User: The target is a fimbrial protein from Enterobacterales.

Target sequence: MSCTINAGSTIEVELGNIVTSQFVSQGEPPTNYTLKDVDITYHCDDPAAANAGKIKFSLTADQGVAAGSNNLIAKMLDRDDIGVRMFDQNNNDIVLDGSLDLPITLDSQGNGKISMTAAPVSTTSSRPQPGKFEGNVTVKMELR

Starting nanobody, numbered sequentially along the chain: EVQLVESGGGLVQAGGSLRLSCVASGITLGNYFLAWYRQPPGNERDWVATIRSTTTFYADSVKGRFTVSRDNAKNTLYLQMNSLEPEDTATYYCWDYRRGIWGQGTLVTVSS

Computed backbone of the complex, before any changes:
């Protein structure tokens, strides 16, 4: 049994240009910001085994999670003042330290999709400094 | 097409209460990521409160006085405002983070 995530390709999500004054509440999306879609597709050869709970999908922030964020804010490369939050299709926070089992649903052809959204957030009580930011989140598959 | 329409604003004396409504059409409640903002006269729009799923967040200036709730059967977001102060005078707007839309606003005036 094998599964492929996003046909083996990396997903790029552009979070856009945000004026620093839009960051008005630590840990929350900026004002006047539309969340960005993040969709993960996957295919598994044996949907019965996958549906039986033998496979765990999880998300891990490659730069770690921000201190004091309850593991909900992904850190960015070379930045201490801005991070990224992700939300599931019901707008619940997604834990980004690899500990949360993502729900898996497969059709009869073995195909599935996880629909999420993302937004940048300040990780301090101050507005983030101007400048570019970027980071990485890894989708992990584990057999149980 | 998704639309947001606010109502419930008006004139109220300091210490009073109002409940604002934001009626959503074209979307199903339960998928909302919504917020209340306010724009005081002559000023920029300020964040007031956000609701997503079952979690609510409030600006420091309104904590303990304002409460956000929703009624999925009526497709309505509410803002209960208690212990109103003149500094709460503003046009209040609802915002949909998922769809990028604003309501038209409802004016609240708090007299001393």
């Amino acid at each position: 049994m094998s599964c492929t995530i996003n046909a083996g390709s990396t997903i790029e999500v552009e979070l856009g240009n945000i004026v620093t004054s839009q960051f008005v509440s630590q840990g929350e999306p900026p004002t006047n910001y539309t969340l960005k879609d993040v969709d993960i597709t996957y295919h598994c050869d044996d949907p019965a085994a996958a549906n039986a709970g033998k496979i765990k999908f999880s998300l891990t922030a490659d730069q770690g999670v921000a201190a004091g964020s309850n593991n909900l804010i992904a850190k960015m490369l070379d930045r201490d003042d801005i991070g990224v939050r992700m939300f599931d299709q019901n707008n619940n926070d997604i834990v980004l330290d690899g500990s949360l089992d993502l729900p898996i649903t497969l059709d009869s052809q073995g195909n599935g999709k996880i629909s999420m959204t993302a937004a940048p957030v300040s990780t301090t009580s101050s507005r983030p400094q101007p400048g570019k930011f970027e980071g990485n989140v890894t989708v992990k598959m584990e057999l149980r | 097409e998704v639309q947001l329409v606010e109502s419930g604003g008006g004139l109220v004396q300091a210490g009073g209460s109002l409940r604002l409504s934001c009626v959503a059409s074209g979307i199903t409640l339960g998928n909302y990521f919504l917020a209340w903002y306010r724009q005081p006269p002559g000023n920029e729009r300020d964040w007031v409160a956000t609701i997503r799923s079952t979690t609510t967040f409030y600006a420091d200036s309104v904590k303990g006085r304002f409460t956000v709730s929703r009624d999925n059967a009526k497709n309505t977001l509410y803002l209960q405002m208690n212990s109103l102060e003149p500094e709460d005078t503003a046009t209040y707007y609802c915002w949909d983070y998922r769809r990028g839309i604003w309501g038209q606003g409802t004016l609240v005036t708090v007299s001393s």

Model: Every structure and binding outcome here is predicted, and none is measured.

User: In the first trial, if the binder carries S53→G, does its binding get stronger?

Model: Yes, it is predicted to get stronger. In CDR2, serine packs against and hydrogen-bonds to target N92. Glycine instead makes a backbone-to-backbone hydrogen bond with target N91, and binder T54 bonds to target N92 through its backbone. Binder W47 and Y97 also gain contacts with target E28 and P29, respectively. Glycine's flexibility may let the loop settle more closely. This variant becomes the parent, the design that substitutions are made in and compared with.

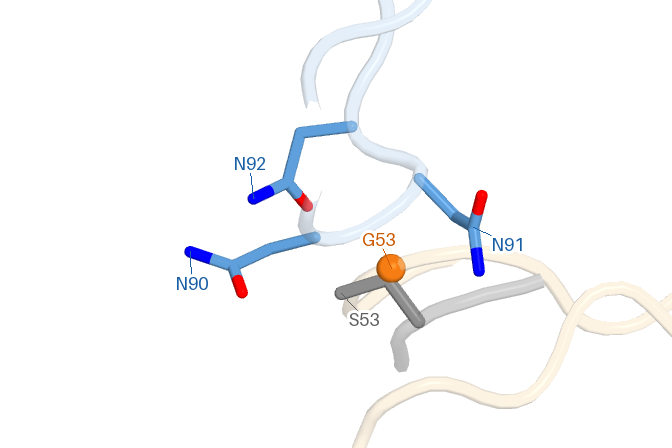
S53→G near target N90, N91 and N92, with the old side chain gray, the new orange and target residues blue. Dashes in these pictures mark polar contacts in a single prediction; the discussion ignores those that don't recur across predictions.

User: Tell me whether R52→D leaves binding better or worse than the parent's.

Model: Far worse, by prediction. In CDR2, R52 forms salt bridges with target E28 and D93 and rests on F87, despite the target's like-charged R85 nearby. The aspartate variant has no reliable placement, plausibly because attraction to those acids turns into repulsion.

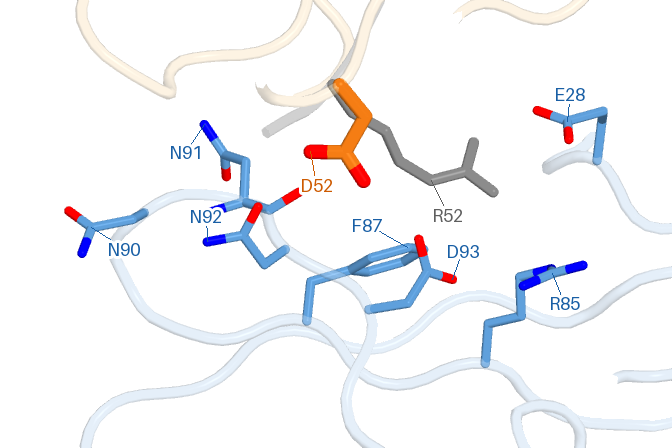
R52→D overlaid on the parent's pose, near target E28, R85, F87 and D93.

User: Does F57→H cost us anything in binding?

Model: No, it gains predicted binding. Both rings lie against target E28 from CDR2, so the contacts don't explain the gain, though a more polar ring might suit an acidic neighbour. H57 joins the parent.

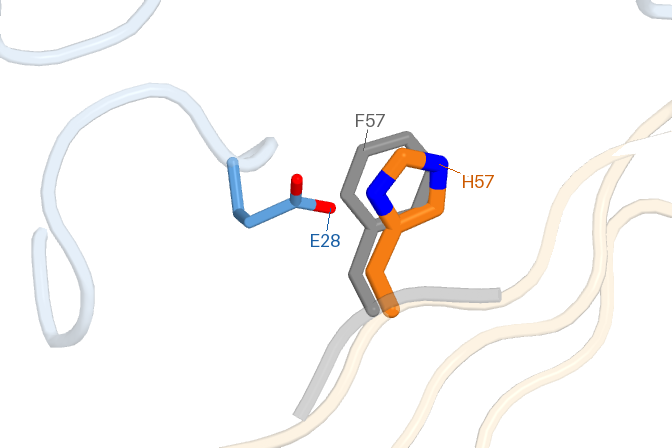
F57→H beside target E28.

User: With Y97→Q, would binding get stronger?

Model: No, it is expected to weaken greatly. In CDR3, tyrosine lies against target P29 and L35. Glutamine keeps the L35 contacts and hydrogen-bonds to the target backbone at P30 and Y33, but leaves P29. Binder W47 shifts from target S25 and E28 to T31. The new bonds may not repay the lost aromatic packing in this parent.

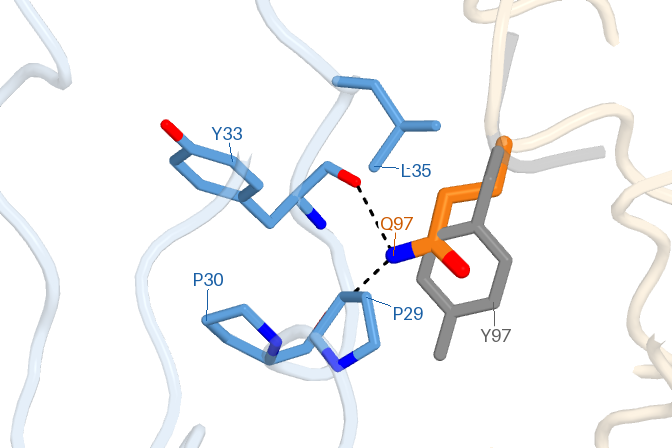
Y97→Q among target P29, P30, Y33 and L35.

User: Do N31→L, T50→A, G53→N and R99→K together leave binding better or worse?

Model: Much worse in the prediction, with no trustworthy binding position. In the parent, binder N31 in CDR1 and G53 bond through their backbones to target N91, while binder T50 and R99 only graze the target. Disturbing the N91 contacts is a plausible cause, but this trial isolates no substitution.

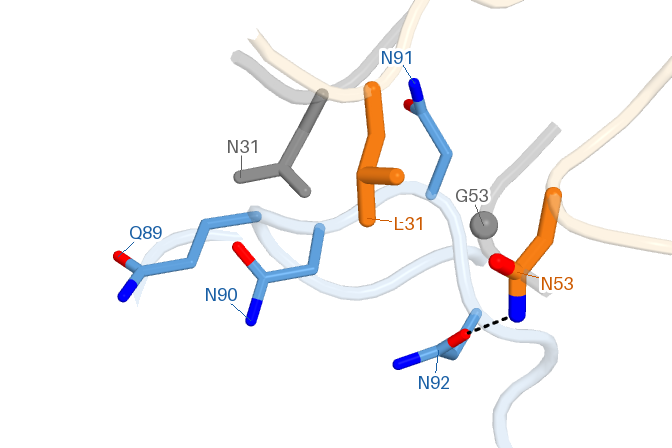
N31→L and G53→N near target Q89, N90, N91 and N92.

User: Does R98→Y cost any binding?

Model: Yes, a great deal of predicted binding is lost. In CDR3, arginine lies along target L35 and T117 and hydrogen-bonds to N91. Tyrosine keeps only the T117 contact, suggesting that the site suits a long, flexible side chain with a polar tip.

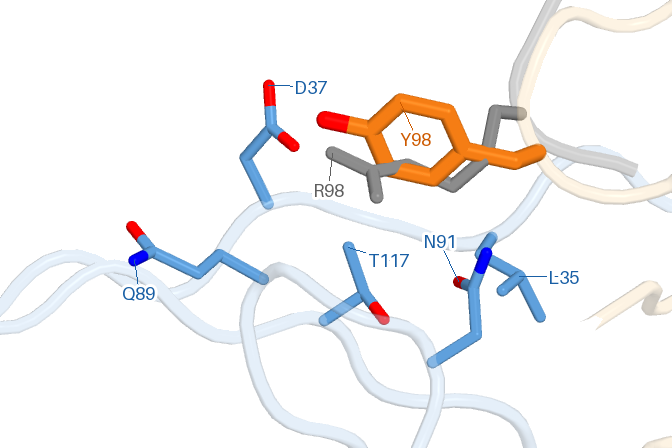
R98→Y near target L35, N91 and T117.

User: If the binder carries G53→K, does it bind more strongly?

Model: No, modelled binding weakens sharply. Glycine's backbone pairs with that of target N91, whereas the lysine variant cannot be placed reliably. A long side chain may crowd this close approach.

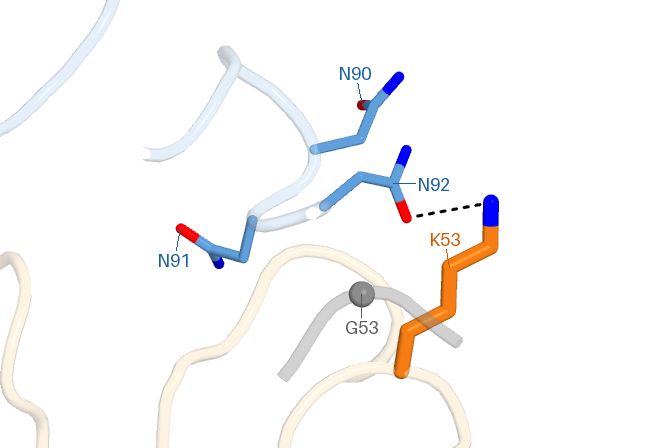
G53→K near target N90, N91 and N92.

User: Tell me whether combining F33→R, R52→G, Y97→W and R99→G is better or worse than the parent.

Model: Far worse, as computed, and no dependable complex emerges. Binder F33, in CDR1, normally sits against target P29, L35, F87 and N91. This trial puts a charge in that largely nonpolar patch, removes the binder's R52 salt bridges and enlarges its ring at 97. Their shares in the loss can't be separated.

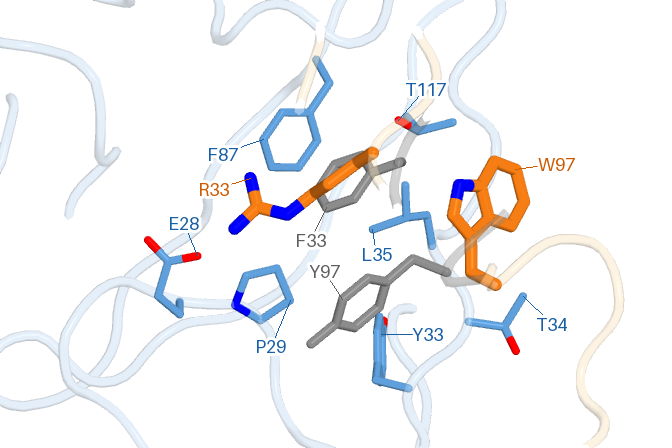
Y97→W and F33→R overlaid on the parent's pose, near target P29, L35 and F87.

User: Is there a binding cost to Y97→R?

Model: Yes, a large predicted one. Tyrosine covers target P29 and L35, while the arginine variant finds no convincing fit. A charged group probably suits those nonpolar neighbours poorly.

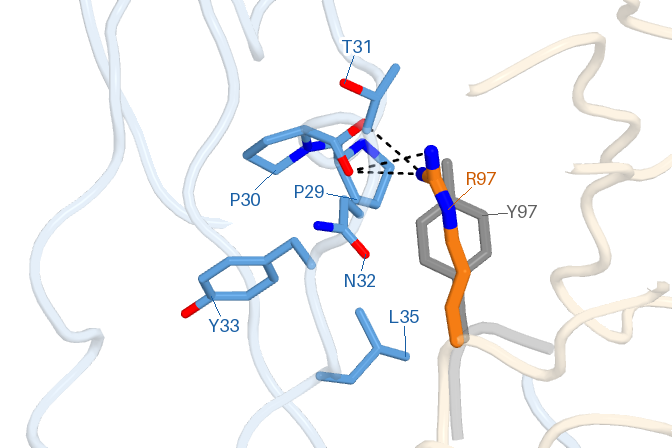
Y97→R near target P29, P30, Y33 and L35.

User: Would G53→S strengthen binding?

Model: No, it is predicted to weaken instead. Serine regains its contacts with target N92, but the backbone bond to target N91 goes, as does binder T54's bond to N92. This mirrors the first trial, and glycine stays.

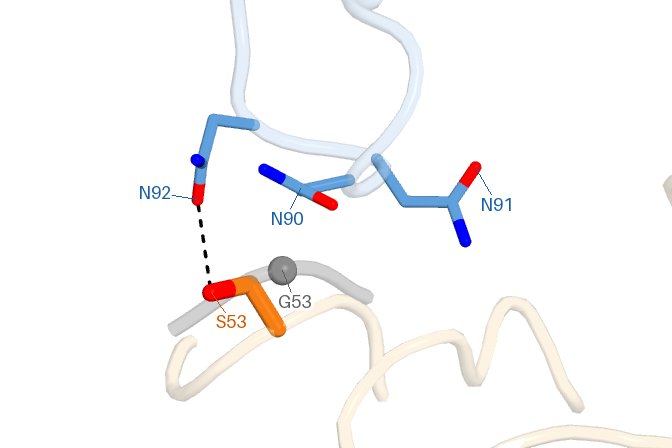
G53→S beside target N90, N91 and N92.

User: Is binding better or worse with F33→L?

Model: Much worse, according to the prediction. The phenyl ring contacts target P29, L35, F87 and N91, and with leucine the binder's position becomes uncertain. Being hydrophobic is apparently not enough here.

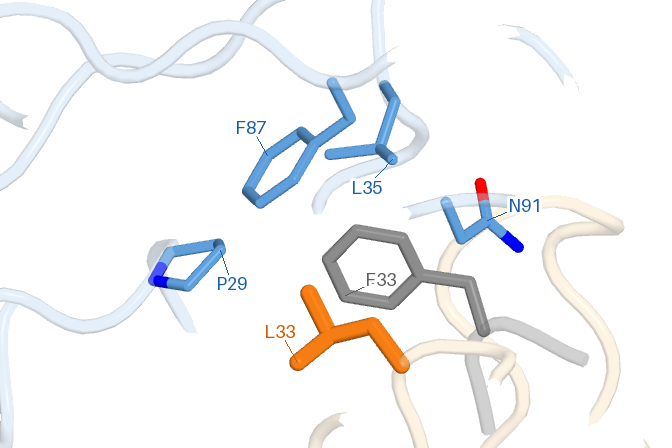
F33→L among target P29, L35, F87 and N91.

User: Does F33→I cost us anything?

Model: Yes, predicted binding falls steeply, again without a reliable placement. Like leucine, branched isoleucine probably cannot replace the broad, flat face that the ring offers to target P29 and F87.

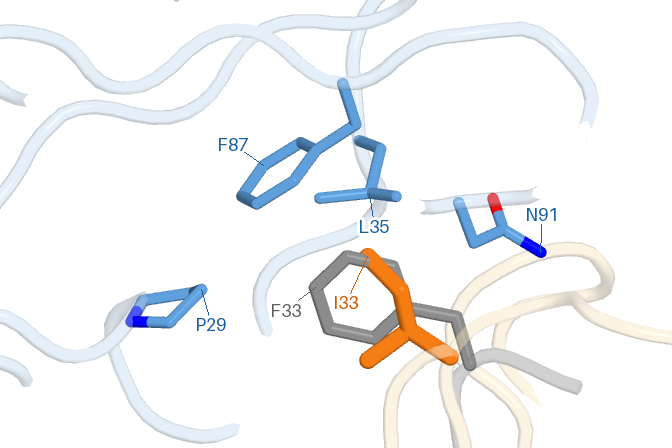
F33→I overlaid on the parent's pose, among target P29, L35, F87 and N91.

User: If the binder carries L34→F, R52→G, H57→F and Y97→Q, does binding get stronger?

Model: Yes, it is predicted to strengthen, and the binder shifts on the target. Binder G52 gives up the salt bridges and has no steady contact, while F57 reaches target V24 and S25 as well as E28. Binder Q97 trades packing against target P29 for hydrogen bonds to the P30 and Y33 backbone, keeping its hold on L35. Binder position 34, in CDR1, has no steady contact before or after.

Elsewhere, binder N31 gains a bond to target N92, and binder Y32 engages target Q89 and N90, while binder F33, Y37 and W47 each lose some packing. Since Y97→Q alone fares badly, the shifted pose may be what makes glutamine suitable, but no single substitution can take the credit. All four pass into the parent.

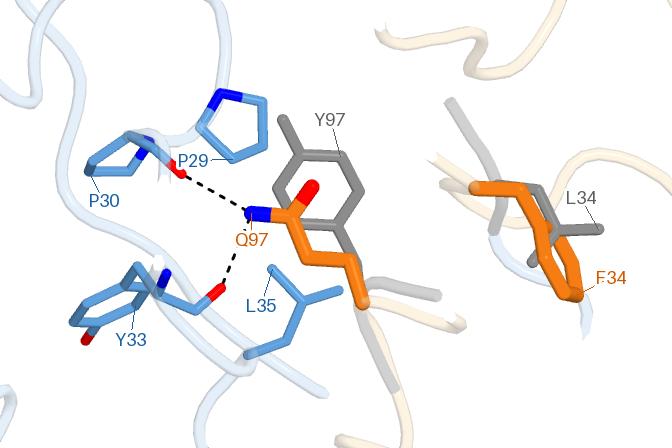
Y97→Q and L34→F, with target P29, P30, Y33 and L35.

User: Tell me whether R98→Y is better or worse in this parent.

Model: Far worse again, by prediction. Arginine now lies against target L35, Q89 and T117 and bonds to the backbone of D88. The tyrosine variant has no credible pose, so arginine's reach seems to matter in both arrangements.

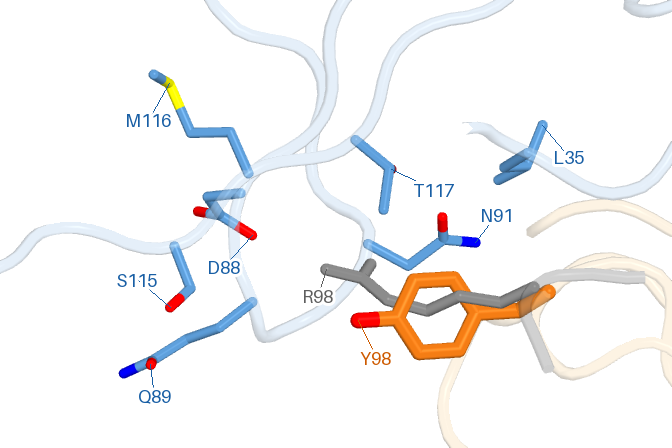
R98→Y near target L35, D88, Q89 and T117.

User: Does T55→D cost any binding?

Model: Yes, predicted binding is lost. In CDR2, threonine hydrogen-bonds to target E28. Aspartate gains a salt bridge with target R85 but presses a like charge against E28, and binder R98 loses contact with target L35. Those penalties appear to outweigh the new bridge.

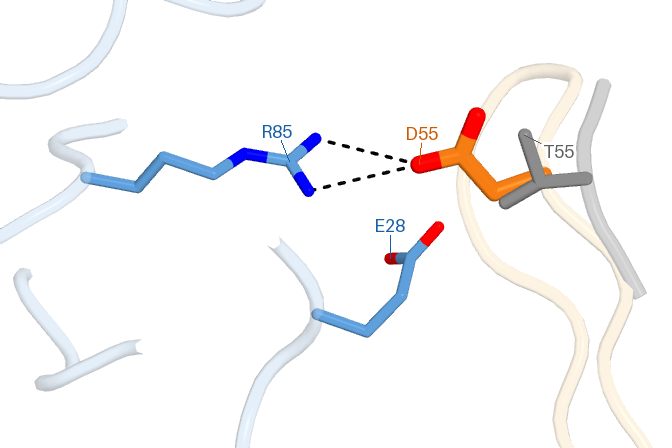
T55→D near target E28 and R85.

User: Would Q97→E make binding stronger?

Model: No, computed binding is far weaker, with no reliable placement. Glutamine's amide can donate hydrogen bonds to the target backbone at P30 and Y33. Glutamate has a similar shape but cannot donate, and its charge would probably face carbonyl oxygens.

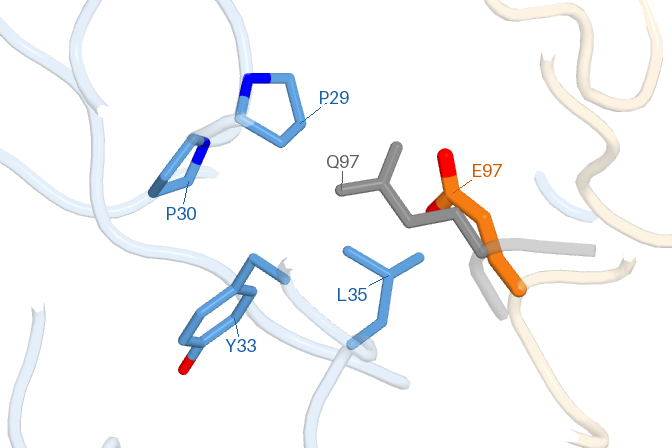
Q97→E among target P29, P30, Y33 and L35.

User: Does N31→Y leave binding better or worse?

Model: Much worse, as modelled. The backbone bond to target N91 survives, but asparagine's hydrogen bond to target N92 disappears. The bulky ring likely cannot reproduce that short polar contact.

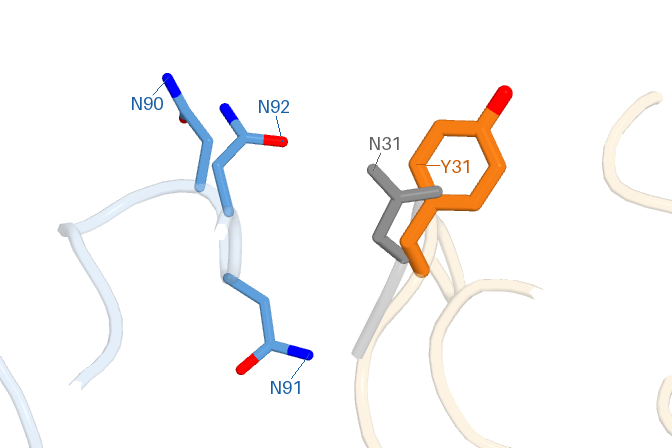
N31→Y beside target N90, N91 and N92.

User: Which design is best overall, and what does this target want from a binder?

Model: The best carries L34→F, R52→G, S53→G and Y97→Q, with position 57 back at phenylalanine. It is predicted to bind far better than the start, with a confidently modelled interface.

Final sequence: EVQLVESGGGLVQAGGSLRLSCVASGITLGNYFFAWYRQPPGNERDWVATIGGTTTFYADSVKGRFTVSRDNAKNTLYLQMNSLEPEDTATYYCWDQRRGIWGQGTLVTVSS

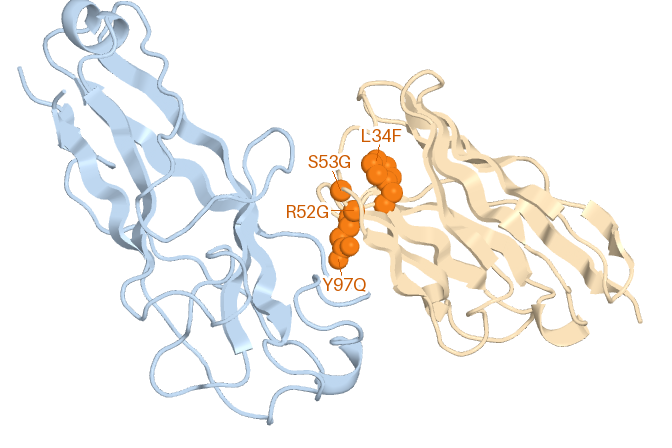
The final complex, with the target pale blue, the binder pale orange and side chains that differ from the start as orange spheres.

The predictions favor aromatic packing combined with hydrogen bonds to the target's loops. Binder F33 supplies a flat ring against target P29 and F87, supported by binder Y32, Y37, W47, F57 and W95. Binder R98 provides a long side chain reaching target L35, Q89 and T117. At binder position 97, the preference depends on context, with tyrosine favored in the starting pose and glutamine serving in the shifted one. Likewise, the salt bridges of binder R52 are dispensable in the final combination. Elsewhere on the binder, the predictions favor glycine at 53 and small, neutral hydrogen-bonding residues at 31 and 55.

They disfavor leucine or isoleucine at binder position 33, tyrosine at 31 or 98, serine or lysine at 53, either charge at 97, and aspartate at 52 or 55, close to the target's acidic E28.